The target was a dUTP diphosphatase from Thomasclavelia, an enzyme that hydrolyses dUTP. Its binding site was a largely helical surface, hydrophobic in the middle and bordered by loops and charged residues.

Target sequence: MNKFKEQFEHIRKQQYDLDKHILNGVEYPADKIRIALFVELGELMNELPTYFKYWKKTSADNKEKALEEYVDCLHFAVSLLNYNDAKIDFTYNDCISDNEPYIRNKIFNELSNVISFSGHCMSIEYLFKLGHRFGFTWDEIYHTYLDKNKINHERQDRGY

Starting minibinder, 85 residues: MTEFQRDADKFMDFLRFTRRNMTKPSEAESRQAISDIIDGLQALKNDDTLTDDEADEAGVELFIAGARVAKKFADNWQRDSGLYF

Predicted structure:
């Protein structure tokens, strides 16, 4: 609990600083960030075909790329959370999908809810449910986020 | 044809039409088209004629298809907005 809370608040601060760097005084474009989140969720699922192709067709997941795409989703979701100054009262480990019998094997519902609740804590909750479903640990997510956040700052410094 | 299949077919027809016929949309037209895609995905309801797995696979495939079309239109204004994909 305390370690996760500290790390998630660190992510929120890093995201705030990144957004300030990218926007450079331009008004926050909430609709465009939400669209970016939608696009990136599609990119994530492109890397994980075995998780939703239930007829077990010959497909291969790219879990390394999927973690990168997941962390891009996290950037946009946390950006919107910060814009609304919303808070979360749960940890990553609280968000295991298998505890909800009504949502059994319902990746589409989880994807849809990340978008529907964008800027609210439930968007983060459903993104964390997807993270557990795909087997990402919080340590992987946290450190990959920090690496990607640094890359995003460097891209902006180059004039991307 | 089930109600879900009809709604899914309508959604796919909408995506195909949008992709083919909006070759140089304005930013406002692009944002509206993407908003319509998102609204269409969220209007897809569970259907008693499909198993949970069948409905989930179909829904995720439609989500991916919609996101691909949205990406095509979002790329036109990505640089101006400073967004990173």
């Amino acid at each position: 609990m305390n370690k996760f809370k500290e790390q998630f608040e660190h992510i929120r601060k890093q995201q705030y600083d990144l957004d300030k760097h990218i926007l450079n005084g331009v008004e926050y474009p909430a609709d465009k960030i939400r669209i970016a989140l939608f696009v990136e969720l599609g990119e994530l699922m492109n890397e994980l075909p075995t998780y939703f192709k239930y007829w077990k067709k010959t497909s291969a997941d790219n879990k390394e790329k999927a973690l990168e795409e997941y962390v891009d989703c996290l950037h946009f979701a946390v950006s919107l959370l910060n814009y609304n100054d919303a808070k979360i009262d749960f940890t990553y480990n609280d968000c295991i999908s298998d505890n909800e019998p009504y949502i059994r094997n319902k990746i589409f519902n989880e994807l849809s809810n990340v978008i529907s609740f964008s800027g609210h804590c439930m968007s983060i909750e459903y993104l964390f449910k997807l993270g557990h479903r795909f087997g990402f640990t919080w340590d992987e997510i946290y450190h990959t986020y920090l690496d990607k956040n640094k890359i995003n700052h460097e891209r902006q410094d180059r004039g991307y | 044809m089930t109600e879900f299949q009809r709604d899914a077919d309508k959604f796919m027809d909408f995506l195909r039409f949008t992709r083919r016929n909006m070759t140089k949309p304005s930013e406002a037209e692009s944002r509206q088209a993407i908003s319509d895609i998102i609204d269409g995905l969220q209007a897809l309801k569970n259907d008693d004629t499909l198993t949970d797995d069948e409905a989930d696979e179909a829904g995720v495939e439609l989500f991916i298809a919609g996101a691909r079309v949205a990406k095509k239109f979002a790329d036109n204004w990505q640089r101006d907005s400073g967004l990173y994909f």

At the start, binder helices 2 and 3 covered target F38 and F108, helix 3 met the target stretch from F52 to W55, and the binder's C-terminal tail touched target F76 and Y160. All structures and effects on binding here were computed, not measured. Each trial mutated the baseline, meaning the best binder up to that point.

When Y84H was introduced in trial 1, the predicted verdict for binding was essentially no change. Histidine lay against target Y160 as tyrosine had, suggesting that either ring suited this tail position. The starting design remained the baseline.

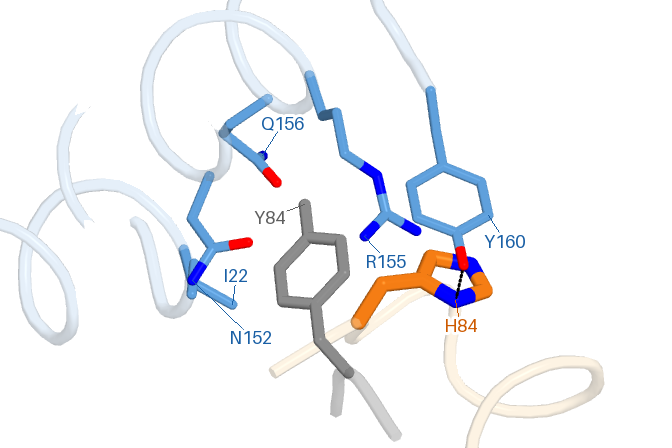
Y84H near target I22, N152, R155 and Y160, with the old side chain gray, the new one orange and target residues blue. Here and below, any dashes link polar atoms that lie close in one sampled model; the text goes by what most predictions agree on, which may be fewer bonds.

In trial 2, D52E/V60M yielded a binder predicted to grip the target far less firmly than the baseline. In helix 3, position 52 only grazed the target before and after, while methionine kept valine's neighbours, including target M45, F52 and F108. Binder D56, however, lost its hydrogen bond to the backbone of target I107. The longer methionine may have crowded this area, though neither mutation was tested alone.

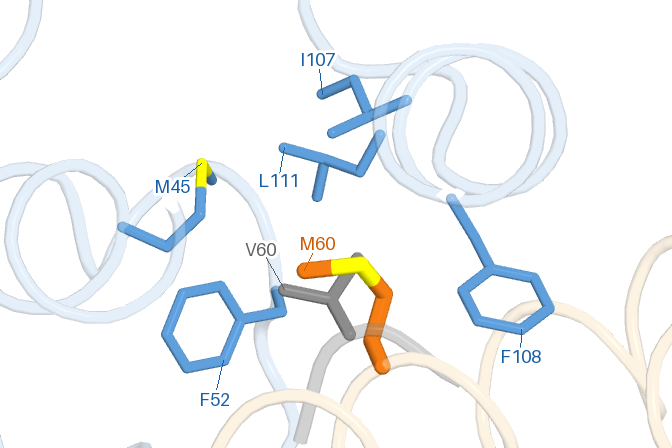
V60M among target M45, F52, I107, F108 and L111.

When the binder took on M12K/Y84H in trial 3, the result was no real change in modelled binding. Position 12 in helix 1 made no lasting target contact with either side chain, and histidine again rested on target Y160. The pair was not kept.

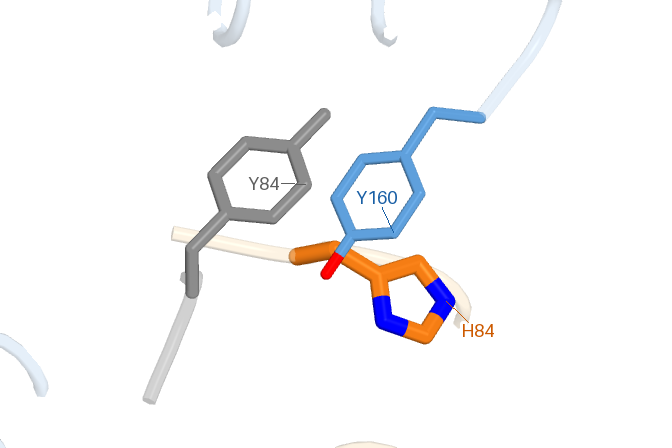
Y84H beside target Y160, with the old binder superimposed on the new pose.

Predicted binding, given Y84H/F85Y in trial 4, rose. Binder F85 had leaned on target F76. Tyrosine kept that contact, added target L18, I22 and H75, and hydrogen-bonded to target Q15, D19 and S79. Binder H84 left target Y160 and only brushed the surface. Since Y84H alone had been neutral, the gain probably came from the tyrosine, whose hydroxyl suits a pocket with both polar and nonpolar walls. Both mutations entered the baseline.

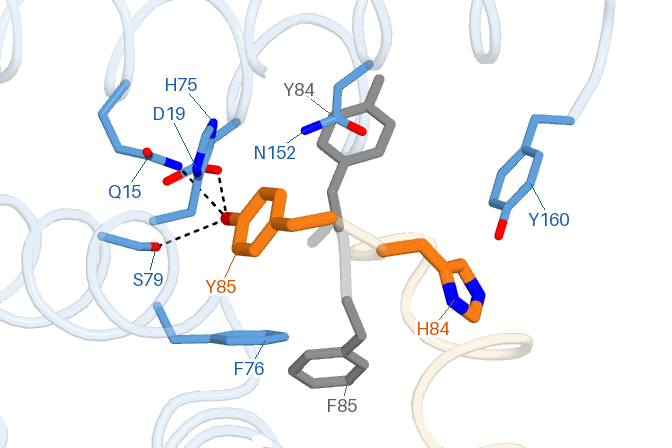
Y84H/F85Y with target Q15, D19, H75, F76, S79 and Y160, the old binder superimposed on the new pose.

Introducing K45R/F63M in trial 5 sharply lowered the computed affinity. In helix 2, arginine preserved lysine's hydrogen bonds to target N109 and N113. In helix 3, methionine still touched target F38, F108 and L111 but lost the phenylalanine's contacts with target L41 and G42. A flexible chain may have filled this hydrophobic patch less well than a ring, but the two effects could not be separated.

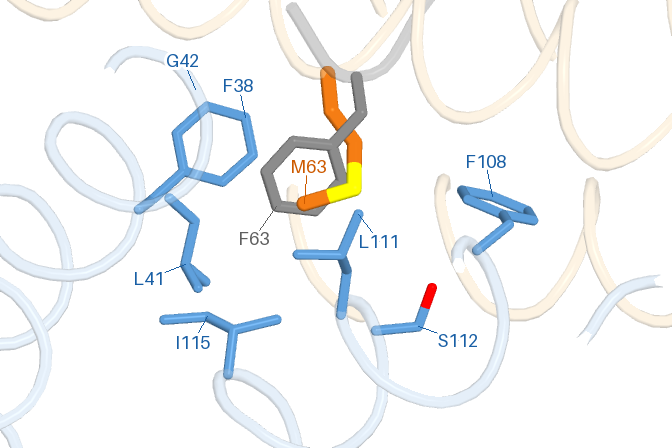
F63M among target F38, L41, G42, F108 and L111.

With E61K in trial 6, the verdict for modelled binding was impairment. Both side chains rested on target F52 from helix 3, while contacts elsewhere were rearranged. The charge reversal placed a lysine near target K53, so repulsion was a plausible cause.

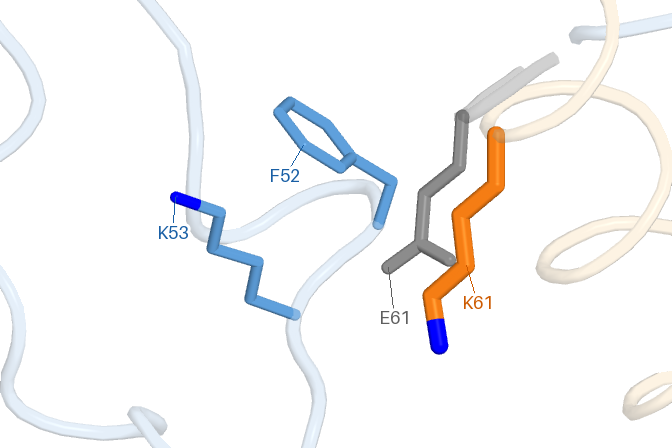
E61K beside target F52 and K53.

In trial 7, I37F/D53N gave a binder expected to hold the target much less firmly than the baseline. In helix 2, isoleucine had touched target I35 and F38, whereas phenylalanine kept only the latter, and nearby binder I34 lost target D31 and R34. In helix 3, asparagine lay on target Y54 as aspartate had, without the charge. Either mutation could have been responsible.

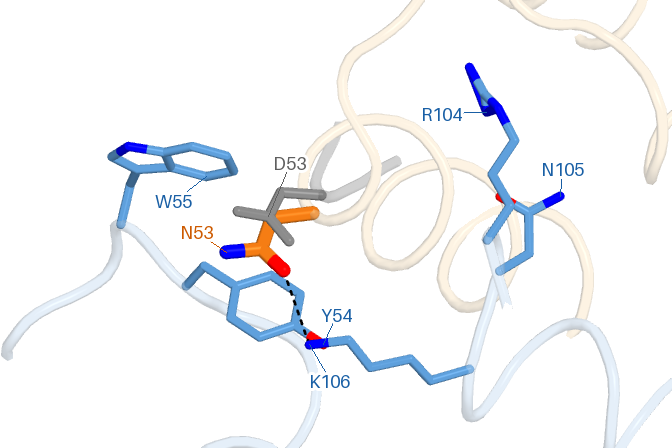
D53N near target Y54, W55, R104, N105 and K106.

Once the binder took on S81E in trial 8, the result was a predicted weakening of binding. The tail serine had rested on target P29, while glutamate instead formed a salt bridge with target K32. Binder S30 lost its contact with that lysine, and binder F11 lost target F38. The new charge pair apparently did not repay the rearrangement.

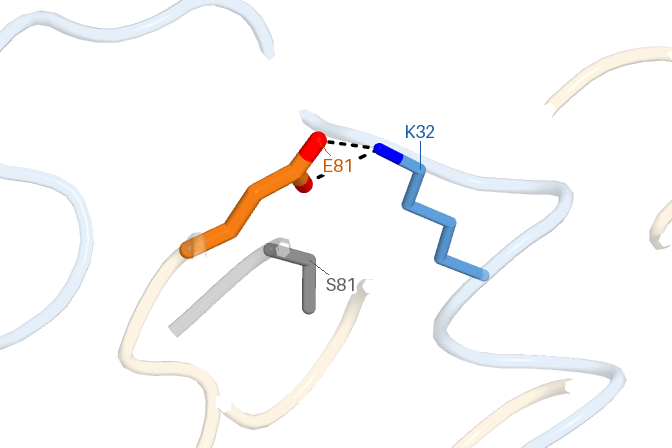
S81E beside target K32, with the old binder superimposed on the new pose.

Computed binding, given D56E in trial 9, rose. This helix 3 residue kept its hydrogen bonds to the backbone of target I107 and F108, traded a hydrogen bond to target Y54 for packing, and now also lay against target F108. The pose shifted: in helix 1, binder E3 formed a salt bridge with target K106, and binder F4 and D7 met target F108. Binder R31 in helix 2 lost its salt bridge to target D31. The extra methylene may have let the binder settle differently while holding the same backbone. D56E joined the baseline.

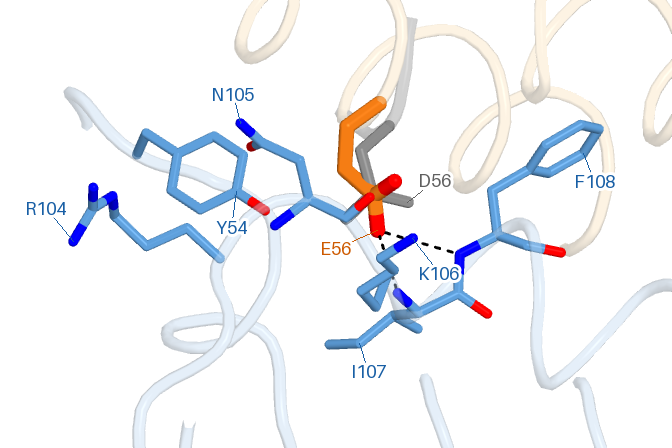
D56E with target Y54, N105, K106, I107 and F108.

Introducing E56Q in trial 10 kept the predicted affinity about level. Glutamine made the same hydrogen bonds to the backbone of target I107 and F108, suggesting that reach mattered more here than negative charge. The baseline retained glutamate.

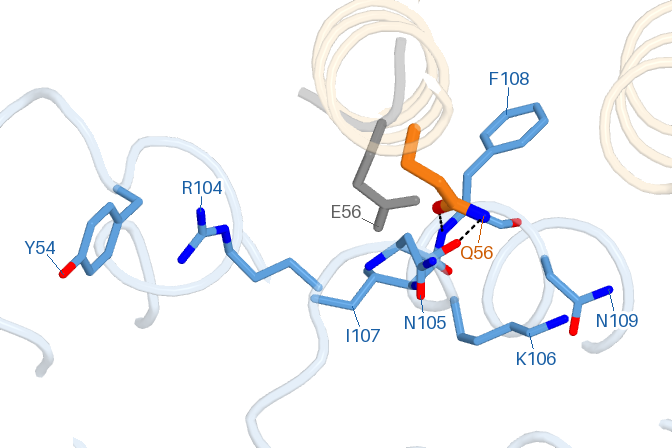
E56Q with target Y54, N105, K106, I107 and F108.

When T18L/E54W was introduced in trial 11, the computed verdict was severe impairment of binding. Threonine in helix 1 had touched target I35, but leucine found no stable partner, and position 54 in helix 3 had none before or after. The pose moved, and binder E3, F4 and D7 lost their contacts with target K106 and F108. The contacts did not reveal which larger side chain caused the move.

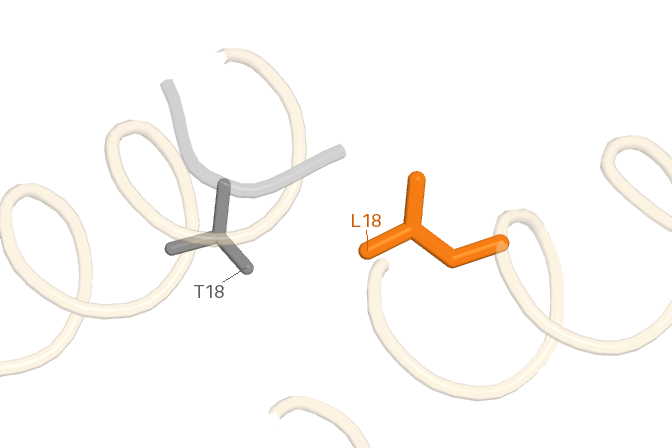
T18L, with the old binder superimposed on the new pose and no target residue near enough to draw.

In trial 12, D53W yielded a binder modelled to grip about as firmly as the baseline. Aspartate in helix 3 had lain against target Y54, and tryptophan lay against target R104 instead, apparently an even trade. It was not carried forward.

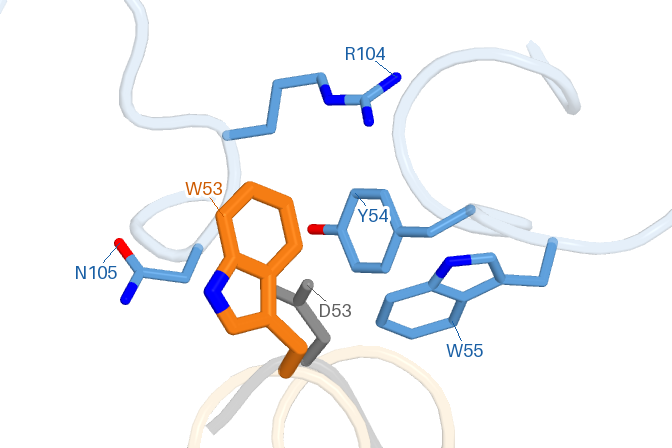
D53W near target Y54, W55, R104 and N105.

When the binder took on F14A in trial 13, the result was a decline in predicted binding. The helix 1 ring had nestled against target R34, F38 and I115, none of which alanine reached. The pose shifted, and the start of helix 1 lost contacts with target K106 and F108, suggesting that the ring helped seat the whole helix.

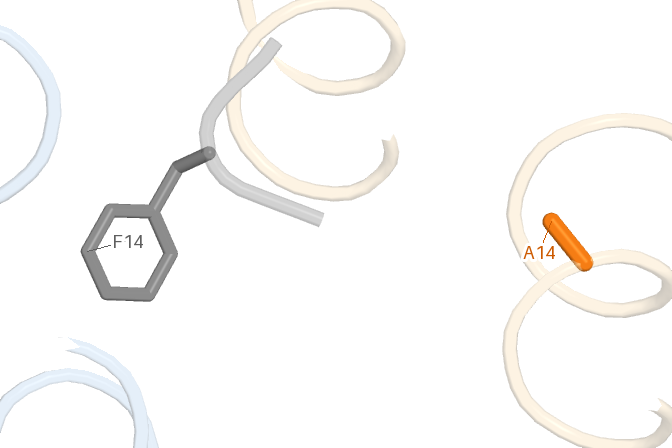
F14A, with the old binder superimposed on the new pose and no target residue near enough to draw.

Modelled binding, given F14Q/F17N in trial 14, dropped steeply. The helix 1 rings had together covered target D31, R34, I35, F38 and I115, and neither polar replacement held a steady contact. This agreed with a need for hydrophobic bulk at binder position 14, although the share due to position 17 was not isolated.

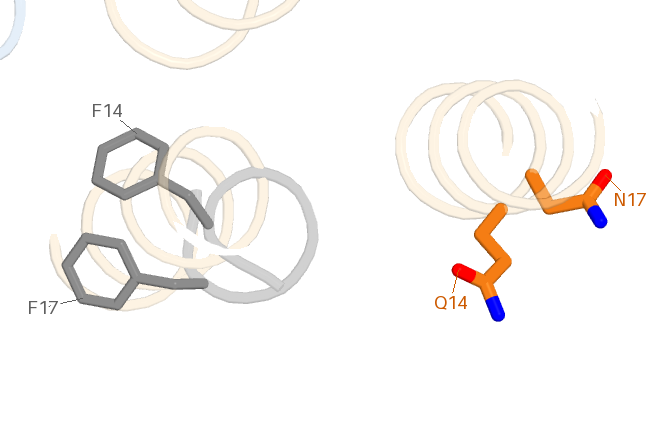
F14Q/F17N, with the old binder superimposed on the new pose and no target residue near enough to draw.

Introducing L15Y/A67P in trial 15 greatly lowered the expected affinity. Tyrosine in helix 1 touched target F38 as leucine had. Proline kept alanine's contact with target V39 but exchanged target F38 for G42. Lacking a backbone amide hydrogen, proline may have distorted helix 3, though the bulkier tyrosine could also have contributed.

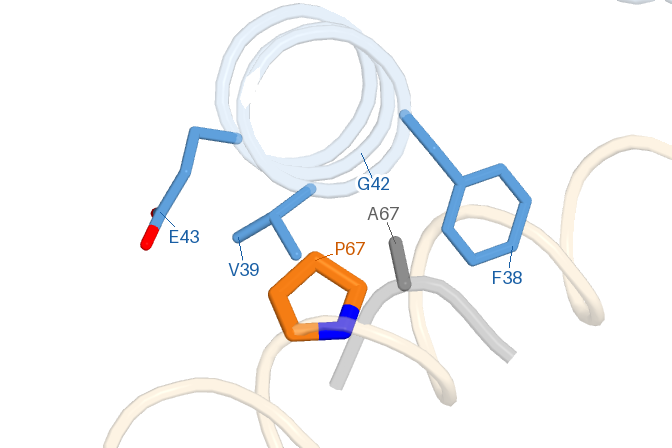
A67P near target F38, V39, G42 and E43.

The best design overall came from trial 9 and carried D56E/Y84H/F85Y. It was predicted to bind far better than the start, with a confidently modelled interface formed by helix 1, helix 3 and the tail.

Final sequence: MTEFQRDADKFMDFLRFTRRNMTKPSEAESRQAISDIIDGLQALKNDDTLTDDEAEEAGVELFIAGARVAKKFADNWQRDSGLHY

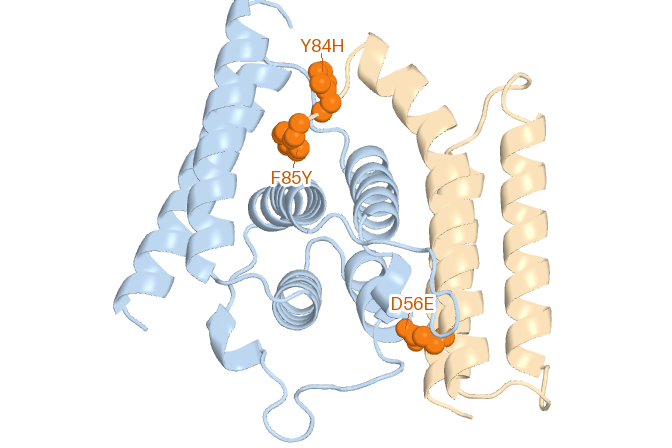
The final complex, with the target pale blue, the binder pale orange and side chains that differ from the start as orange spheres.

Overall, the predictions favored a hydrophobic binder face over target I35, F38, F108, L111 and I115. The aromatic ring of binder F14 had the clearest support, while the case for keeping binder F17, F63 and the small V60 and A67 rested on paired mutations. They also favored polar anchors: tyrosine at binder position 85, hydrogen-bonding to target Q15, D19 and S79, and glutamate or glutamine at binder position 56, reaching the backbone of target I107 and F108. Binder positions 12, 53 and 84 each tolerated a substitution. The changes to avoid were small or polar replacements for the helix 1 rings, lysine at binder position 61 near target K53, glutamate at binder position 81 and, less certainly, extra bulk at packed positions or proline within helix 3.